# Replacements in a nanobody against an EthD family reductase

A tryptophan on one of the helices stood out among the residues of this site on the target, an EthD family reductase. The binder was a nanobody of 117 residues. All structures here were predicted, and every outcome came from a computed assessment of the interface, with nothing measured.

Target sequence: MAEQAQPADDAEAVVYVIYQGTPADRFDRGYYLERHLPLVMHAWGRHGLERLTAFFPALEAPGTVAVCECRFRDEASIERSFNSPECEAVMADITRYTDLRSIQLRARPLR

Starting nanobody: EVQLVESGGGLVQPGGSLRLSCAASGGTISSYVMGWFRQAPGKEREFVAAIRASTGRTAYADSVKGRFTISADNSKNTAYLQMNSLKPEDTAVYYCAKLWLGGVDDWGQGTLVTVSS

The two are predicted to dock like this:
Amino acid sequence: MAEQAQPADDAEAVVYVIYQGTPADRFDRGYYLERHLPLVMHAWGRHGLERLTAFFPALEAPGTVAVCECRFRDEASIERSFNSPECEAVMADITRYTDLRSIQLRARPLR
Amino acid sequence: EVQLVESGGGLVQPGGSLRLSCAASGGTISSYVMGWFRQAPGKEREFVAAIRASTGRTAYADSVKGRFTISADNSKNTAYLQMNSLKPEDTAVYYCAKLWLGGVDDWGQGTLVTVSS
């Protein structure tokens, strides 16, 4: 018998996409908010992406340049989105706002 | 950590061909989307081509369709960009990228392609 965290009744899956860099690195916040995030929502909403929320540092300093909280219906929705035909269009758009690497952290919301 | 090493760049005349390679180490490409991006002096880095290594599904920027072909060899853990009918506007540093949900996981260091007579 496996012991595992039982899913909450709505088993939401969260991914944090974190961009690391400095204030001198290009990150076009306007494009990100007004063009890229809507593109992502359009591409993956049908595959279970439910909400995107962007955060920018309150103070300019080296470290985190931007964070996006990506809330998916469930774990399967992450895989479905990544493997979807729309994925390549999302990825093709990244350099319109940044050249920075991103780190992806998976999280389970408290409920 | 995955490391990406590009090779195959150089000087070529207009109309010529080059083949770029992107060898990955520290992880397999078969679970990811591999991409090529390029950056000309004074311009933003732009998308060129991508391949999902597991299925062979590809995508191309309009400016390179019909001239460039991306491929992957999972057994060699390497992605390739065959560039034919090269034009001066293809001059750029070409970067390989490993792509995962929401962003670029890793960039290569870049390889310079110069198309000039």
């Amino acid at each position: 018998m496996a012991e595992q965290a039982q899913p909450a009744d709505d088993a939401e899956a969260v991914v944090y996409v974190i961009y690391q860099g400095t204030p001198a690195d290009r990150f076009d916040r306007g494009y990100y908010l007004e063009r890229h995030l809507p593109l992502v929502m359009h591409a993956w909403g049908r595959h279970g992406l439910e909400r995107l929320t962007a955060f920018f540092p309150a103070l300019e300093a080296p470290g985190t340049v931007a964070v996006c909280e990506c809330r998916f219906r469930d774990e399967a929705s992450i895989e479905r989105s990544f493997n979807s035909p729309e994925c390549e269009a999302v990825m093709a758009d990244i350099t319109r706002y940044t050249d920075l690497r991103s780190i992806q952290l998976r999280a389970r919301p408290l409920r | 950590e995955v490391q990406l090493v590009e090779s195959g760049g150089g000087l070529v005349q207009p109309g010529g061909s080059l083949r770029l390679s992107c060898a990955a180490s520290g992880g397999t490409i078969s679970s990811y989307v591999m991409g090529w991006f390029r950056q000309a002096p004074g311009k933003e880095r732009e998308f060129v081509a991508a391949i999902r290594a597991s299925t062979g599904r590809t995508a191309y920027a309009d400016s390179v369709k019909g001239r460039f072909t991306i491929s992957a060899d999972n057994s060699k853990n390497t992605a390739y960009l065959q560039m034919n009918s090269l034009k001066p506007e293809d001059t750029a540093v070409y970067y390989c990228a490993k792509l995962w949900l929401g962003g670029v996981d890793d960039w290569g260091q870049g390889t310079l392609v110069t198309v000039s007579s």

Numbering runs sequentially along each chain and follows no antibody scheme. At the start, the binder's CDR3 loop reached target Trp44 and Phe82, its CDR2 loop met target Asn83 and Glu88, and its framework lay against target Thr95. Each round made replacements in the best binder so far, called the current lead.

1. Ala59→Gly in CDR2 and Trp100→Arg in CDR3 together improved the modelled interface. Binder Ala59 had rested against target Glu88, whereas glycine made no lasting contact. Binder Trp100 had packed against target Phe82 and Gln104, which arginine only grazed. These thinner contacts did not explain the gain, and neither replacement could be credited alone. Both were carried forward.

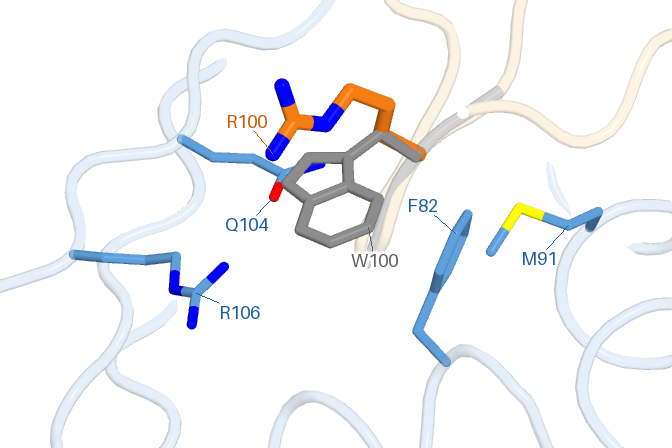
Trp100→Arg beside target Phe82, Met91, Gln104 and Arg106, with the old side chain gray, the new one orange and target residues blue. The close-ups each come from a single predicted structure, whose polar contacts are dashed; the text goes by what most predictions agree on, which may be fewer bonds.

2. With Val104→His and Asp105→Tyr in CDR3, the nanobody was predicted to bind far more weakly. Binder Val104 had touched target Ile94 and paired its backbone with target Ser102, while binder Asp105 had made only glancing contacts. The variant could not be placed reliably and was dropped. Bulkier side chains may have disturbed the backbone pairing.

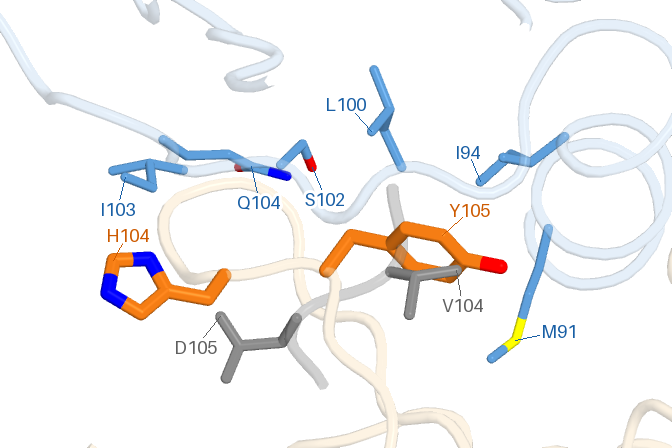
Val104→His and Asp105→Tyr near target Met91, Ile94, Ser102 and Gln104.

3. Val33→Thr in CDR1 and Leu101→Ala in CDR3 were expected to reduce affinity. Binder residue 33 moved its contact from target Phe82 to Met91. Alanine kept the leucine's contacts with target Trp44 and Phe82 but lost target Val15, Phe72 and Ile78. The salt bridge from binder Arg52 to target Glu88 also disappeared, leaving several possible causes. The current lead stood.

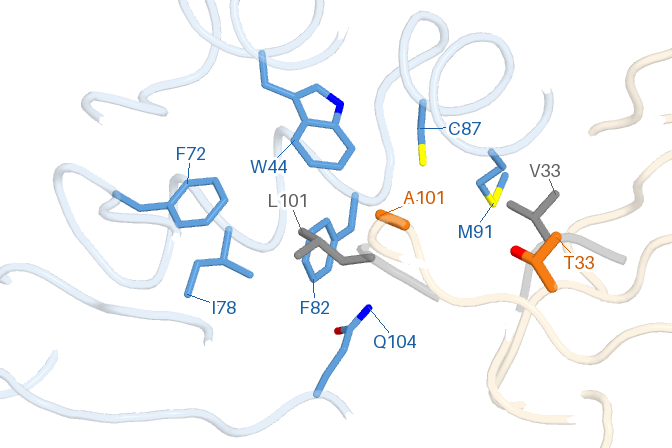
Leu101→Ala and Val33→Thr with target Trp44, Phe72, Ile78, Phe82 and Met91.

4. Arg52→His in CDR2 left predicted binding about the same. Histidine preserved the hydrogen bonds to target Asn83 and the Phe82 backbone, but not the salt bridge to target Glu88. That charge pair appeared dispensable here, perhaps offset by a new one between binder Arg100 and target Glu79. The current lead kept arginine.

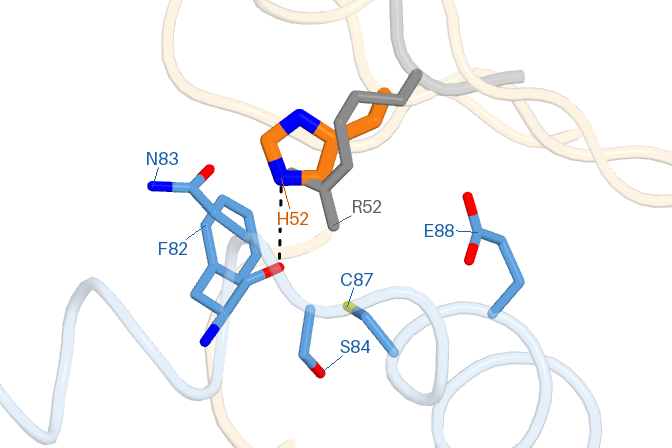
Arg52→His beside target Phe82, Asn83, Ser84 and Glu88.

5. After Gly103→Leu in CDR3, the modelled interface deteriorated sharply. The glycine had just brushed target Met91, Ile94, Ser102 and Gln104, and the leucine variant found no dependable binding position. Glycine takes little room and permits unusual backbone angles, either of which the loop may have needed. It was retained.

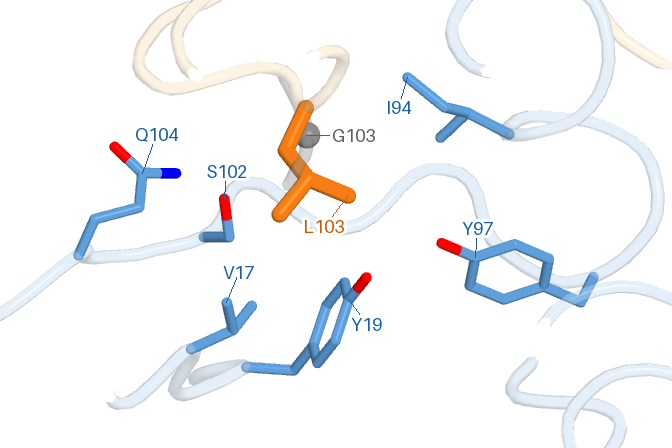
Gly103→Leu among target Val17, Tyr19, Ile94, Tyr97 and Ser102.

6. Pairing Arg52→Tyr in CDR2 with Gly102→Trp in CDR3 gave much weaker predicted binding. Tyrosine lost the salt bridge to target Glu88 and the hydrogen bond to target Asn83. Tryptophan gave up a backbone hydrogen bond to target Tyr19 and entered a hydrophobic target pocket that included Val17, Val40, Trp44 and Cys70. Either the polar losses or the large ring could have been responsible, and neither replacement was kept.

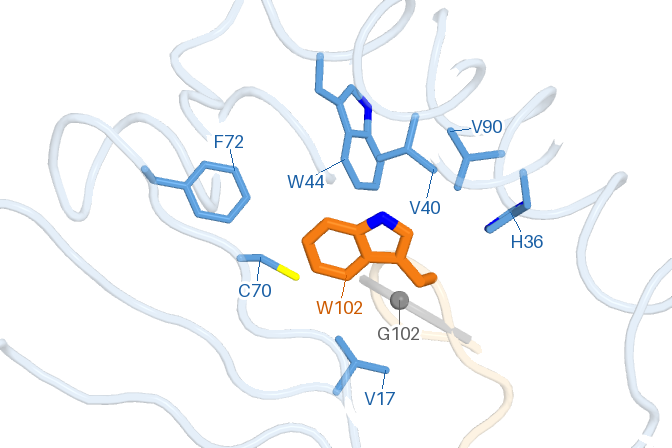
Gly102→Trp among target Val17, Val40, Trp44, Cys70 and Val90.

7. The variant carrying Gly102→Phe and Asp105→Gln in CDR3 was predicted to bind more tightly. Phenylalanine traded the backbone bond to target Tyr19 for packing against target Val15, Val17, Val40, Trp44, Cys70 and Phe72. Binder Gln105 gained a backbone hydrogen bond to target Arg101. Burying an aromatic ring among nonpolar side chains plausibly helped, although the round did not separate the replacements. Both entered the current lead.

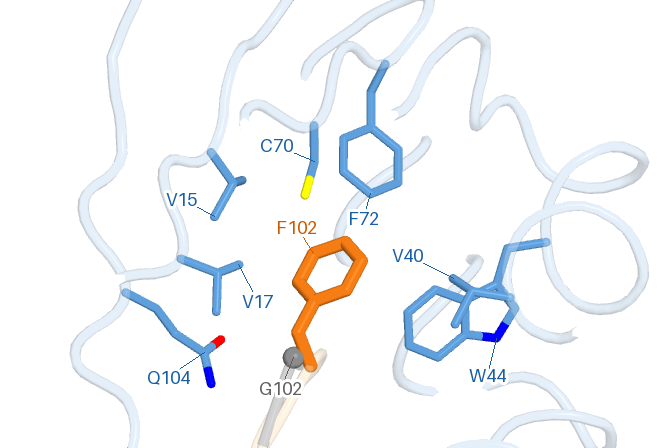
Gly102→Phe among target Val15, Val17, Val40, Trp44, Cys70 and Phe72.

8. Leu101→Gln and Phe102→Ile in CDR3 were expected to reduce affinity greatly. Binder Leu101 had by now settled against target Ile78 and Phe82, with binder Phe102 in the pocket. No trustworthy arrangement emerged for the variant, so its contacts offered no explanation. It was set aside.

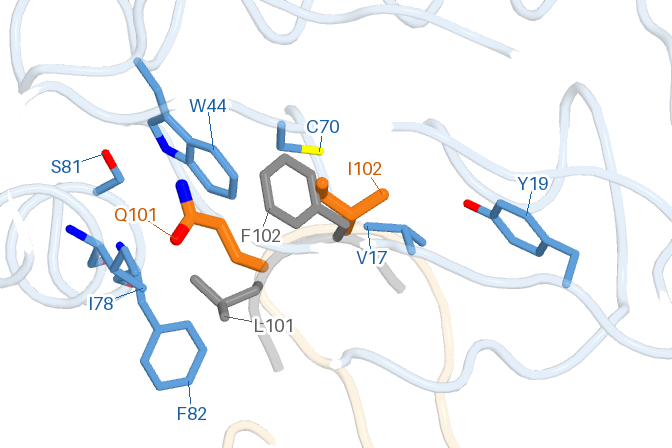
Leu101→Gln and Phe102→Ile, laid onto the earlier design's pose, near target Val17, Trp44, Ile78 and Phe82.

9. Arg57→Asn in CDR2 and Leu99→Phe in CDR3 made little difference to the modelled interface. Asparagine lost the arginine's hydrogen bonds to the backbone of target Asn83 and Ser84. Phenylalanine kept the contact with target Met91 and added target Cys87 and Ile94. The effects may have cancelled, or both may have been small. The current lead was unchanged.

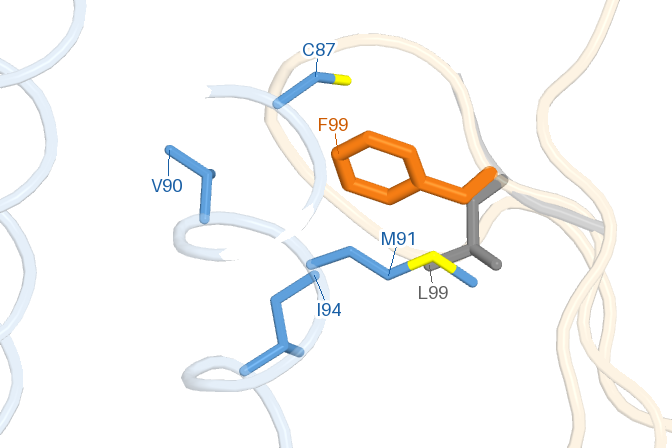
Leu99→Phe beside target Cys87, Val90, Met91 and Ile94.

10. With Gly59→Glu in CDR2 and Phe102→Leu in CDR3, the modelled interface deteriorated. The new glutamate lay against target Glu88, bringing like charges together. Leucine stayed in the pocket but no longer reached target Val15 or Phe72. Repulsion, a poorer fit or both could have accounted for the result, and the pair was discarded.

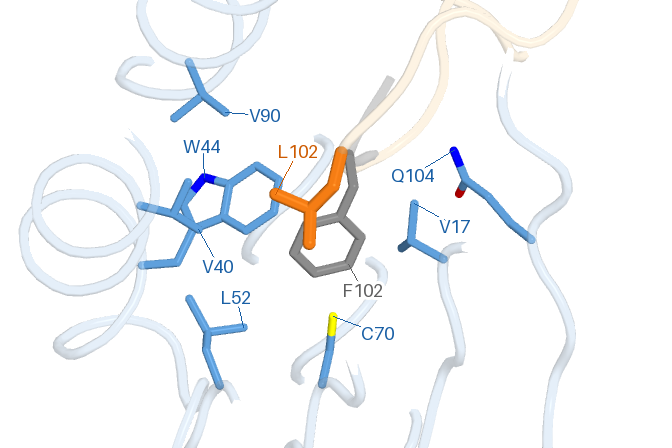
Phe102→Leu among target Val17, Val40, Trp44 and Cys70.

11. Leu101→Gly in CDR3 was expected to enhance affinity. The leucine's packing against target Ile78 and Phe82 gave way to faint contacts, but neighbouring binder Phe102 gained packing against target Phe82 and Gln104, plus a backbone hydrogen bond to the latter. Removing one side chain apparently let the next one seat better. This variant became the current lead.

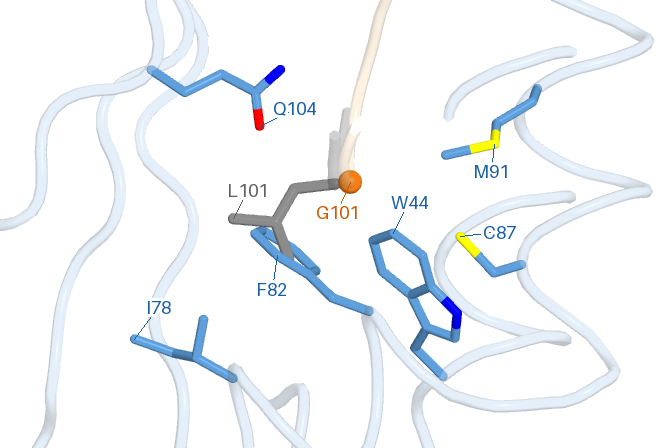
Leu101→Gly near target Trp44, Ile78, Phe82 and Gln104.

12. Following Phe102→Asp in CDR3, predicted affinity was roughly unchanged. Aspartate lost much of the ring's nonpolar packing, but it hydrogen-bonded to target His36 and lay against target Trp44 and Val90. Burying a charge is usually costly, so the histidine may have compensated by offering a polar partner within the pocket. Phenylalanine stayed in the current lead.

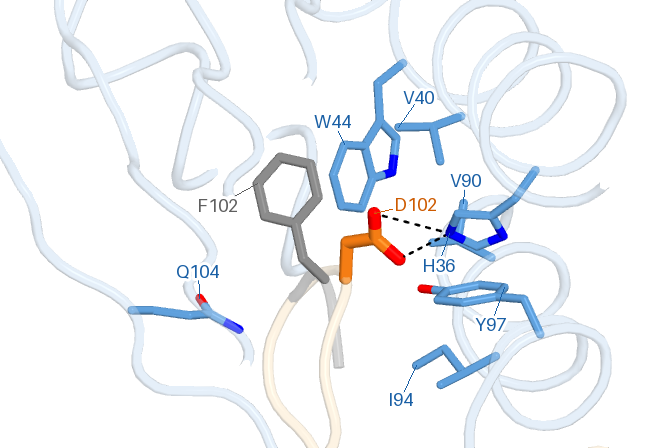
Phe102→Asp among target His36, Val40, Trp44 and Val90.

13. Gly101→Tyr and Gln105→Glu in CDR3 produced a nanobody predicted to bind more weakly. Tyrosine packed against target Ile78 and Phe82 and hydrogen-bonded to target Glu79 and Arg106, while binder residue 105 remained peripheral. However, binder Arg100 lost its salt bridge to target Glu79, and binder Phe102 lost contact with target Phe82. The tyrosine's gains may have come at its neighbours' expense. Neither replacement was adopted.

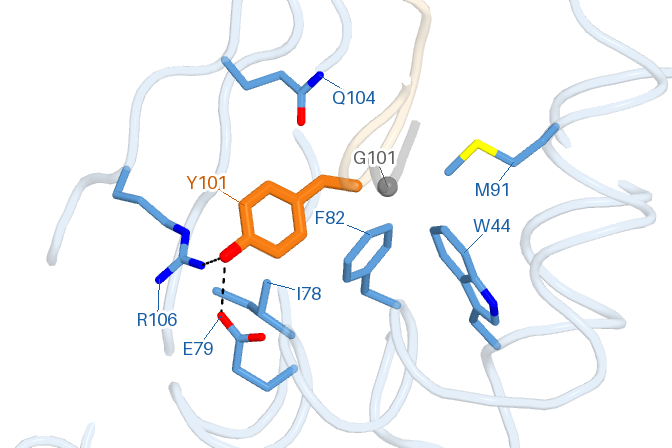
Gly101→Tyr beside target Ile78, Glu79, Phe82, Gln104 and Arg106.

14. When Leu99→Thr and Gly101→Ser were made in CDR3, the modelled interface deteriorated markedly. Threonine still touched target Met91, and serine met target Phe82 and hydrogen-bonded to target Gln104. That glutamine in turn lost its bond to the backbone of binder Arg100 and its packing with binder Phe102. The loop may have seated less well, though neither replacement could be singled out. The current lead remained.

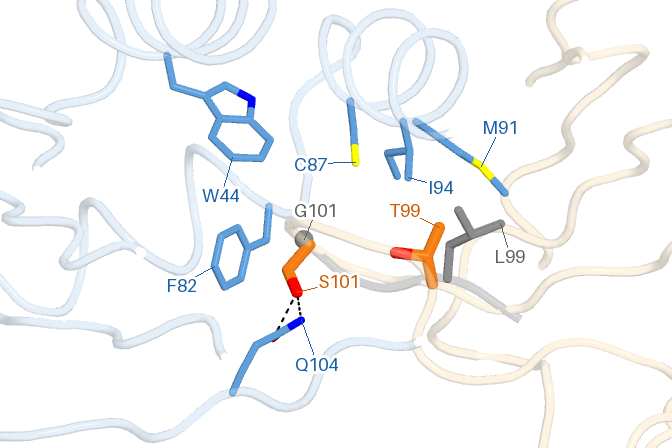
Leu99→Thr and Gly101→Ser near target Trp44, Phe82, Met91 and Gln104.

15. Arg57→Asn in CDR2 with Gly103→Gln in CDR3 was expected to reduce affinity substantially. Asparagine let go of target Ser84, Pro85 and Glu88. Glutamine pressed against target Val17 and Ser102, while binder Phe102 lost its hold on target Val15 and Gln104. Since Arg57→Asn had been tolerated in round 9, albeit with another partner, crowding at binder position 103 seemed the likelier cause. The variant was dropped.

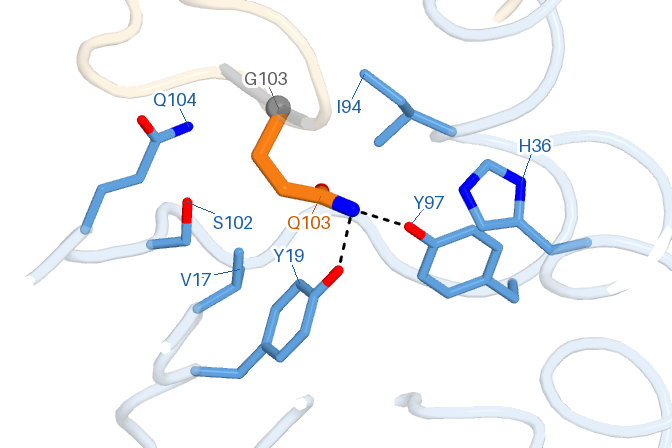
Gly103→Gln among target Val17, Tyr19, Ile94, Ser102 and Gln104.

16. Combining Arg52→His in CDR2 and Gly103→Phe in CDR3 led to far weaker predicted binding. Phenylalanine lodged against target Val17, Phe82 and Ser102 through Gln104, and histidine lacked the salt bridge to target Glu88. The nanobody shifted, separating binder Phe37 from target Thr95. Histidine alone had been neutral in round 4, which again pointed to bulk at binder position 103. Neither was carried forward.

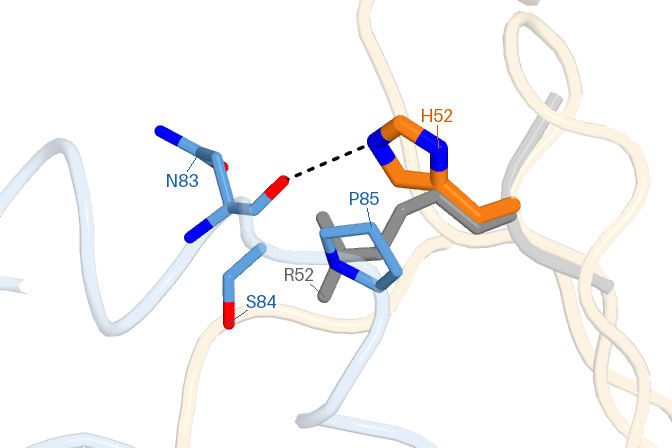
Arg52→His, with the old binder laid onto the new pose, beside target Asn83, Ser84 and Pro85.

17. Arg57→Tyr in CDR2 was predicted to bind about as tightly as the current lead, which stayed in place. Arginine had bonded to the backbone of target Ser84, touched target Pro85 and paired with target Glu88, whereas tyrosine held no persistent contact. Those interactions seemed to add little, at least with binder Arg52 present.

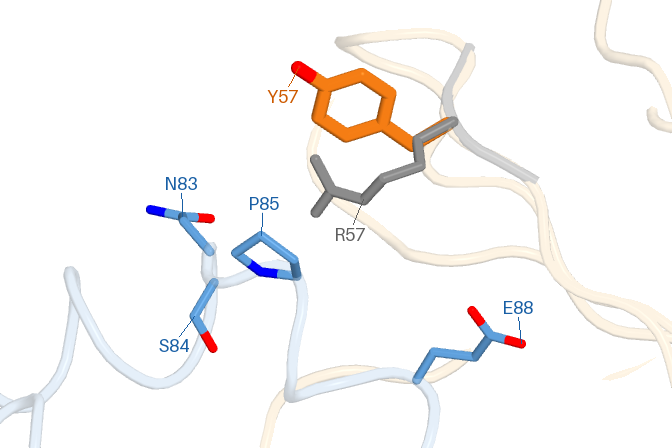
Arg57→Tyr near target Asn83, Ser84, Pro85 and Glu88.

18. With Gly101→Ala in CDR3, affinity was expected to fall. The added methyl group met target Trp44 and Phe82, but binder Arg100 lost its packing against that phenylalanine. Binder Phe102 lost target Val40 and switched its backbone hydrogen bond from target Gln104 to Tyr19. Even a small side chain appeared to unsettle the loop, and glycine was kept.

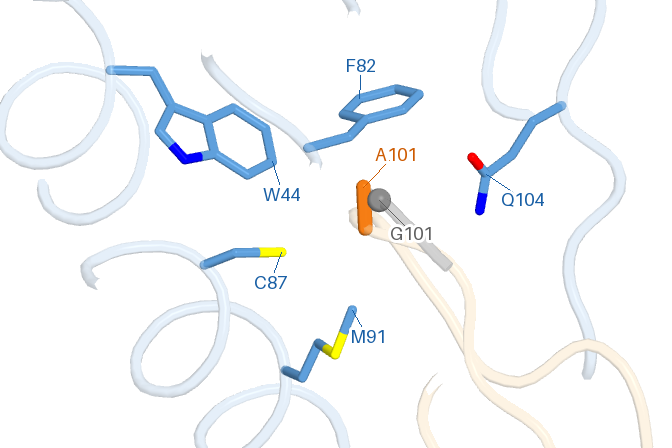
Gly101→Ala beside target Trp44, Phe82, Cys87, Met91 and Gln104.

19. Arg52→Gly and Arg57→Val in CDR2 caused the modelled interface to deteriorate severely. Neither new residue kept a stable contact, so the arginines' hydrogen bonds along target Phe82 to Ser84 and their salt bridges to target Glu88 vanished. Read with rounds 4 and 17, this suggested that either arginine could be exchanged, provided CDR2 retained a polar grip. The pair was not adopted.

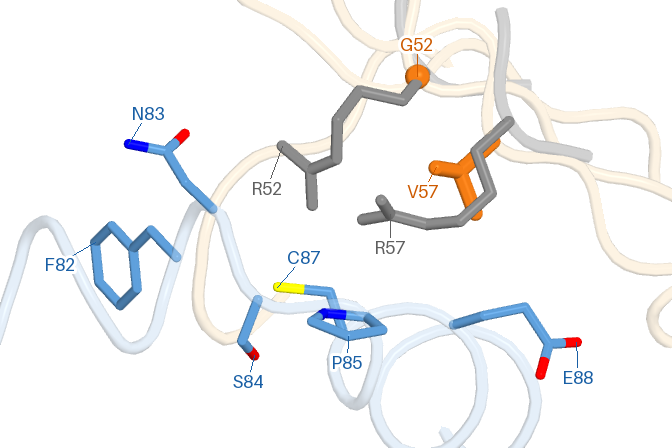
Arg52→Gly and Arg57→Val near target Phe82, Asn83, Ser84, Pro85 and Glu88.

The best design overall was the one from round 11, carrying Ala59→Gly, Trp100→Arg, Leu101→Gly, Gly102→Phe and Asp105→Gln. It was predicted to bind far more tightly than the starting nanobody, and its interface was modelled with confidence.

Final nanobody: EVQLVESGGGLVQPGGSLRLSCAASGGTISSYVMGWFRQAPGKEREFVAAIRASTGRTGYADSVKGRFTISADNSKNTAYLQMNSLKPEDTAVYYCAKLRGFGVQDWGQGTLVTVSS

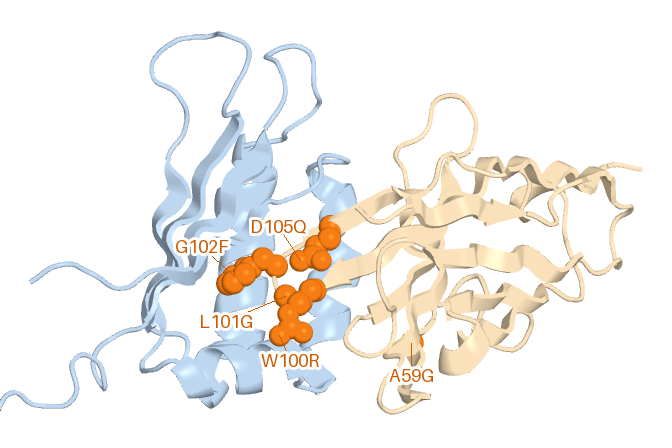
The whole final complex, with the target pale blue, the binder pale orange and the side chains that differ from the start as orange spheres.

Against this target, the predictions favored a CDR3 that placed binder Phe102 in the pocket around target Trp44, with a glycine on either side. Aspartate did about as well at binder position 102, apparently through target His36, while tryptophan, leucine and isoleucine appeared only in pairs that fared worse. At binder position 101, glycine outperformed both leucine and alanine in direct comparisons.

Around that centre, the predictions favored a hydrogen-bonding side chain, arginine or histidine, at binder position 52 facing target Phe82 and Asn83, while binder position 57 was more permissive. The best model also had binder Val33 and Leu99 against target Met91, binder Arg100 paired with target Glu79, and the backbone of binder Val104 bonded to target Ser102. Framework residues Phe37, Arg45 and Trp107 surrounded target Thr95, and binder Glu44 and Asp106 paired with target Arg26 and Arg101 respectively, although no round replaced these residues.

The models argued against adding side chains at binder positions 101 and 103, enlarging 104 and 105 together, or stripping the polar groups from both 52 and 57. Extra contacts at one position often came with losses next door, so the predictions favored leaving CDR3 room to settle into the pocket.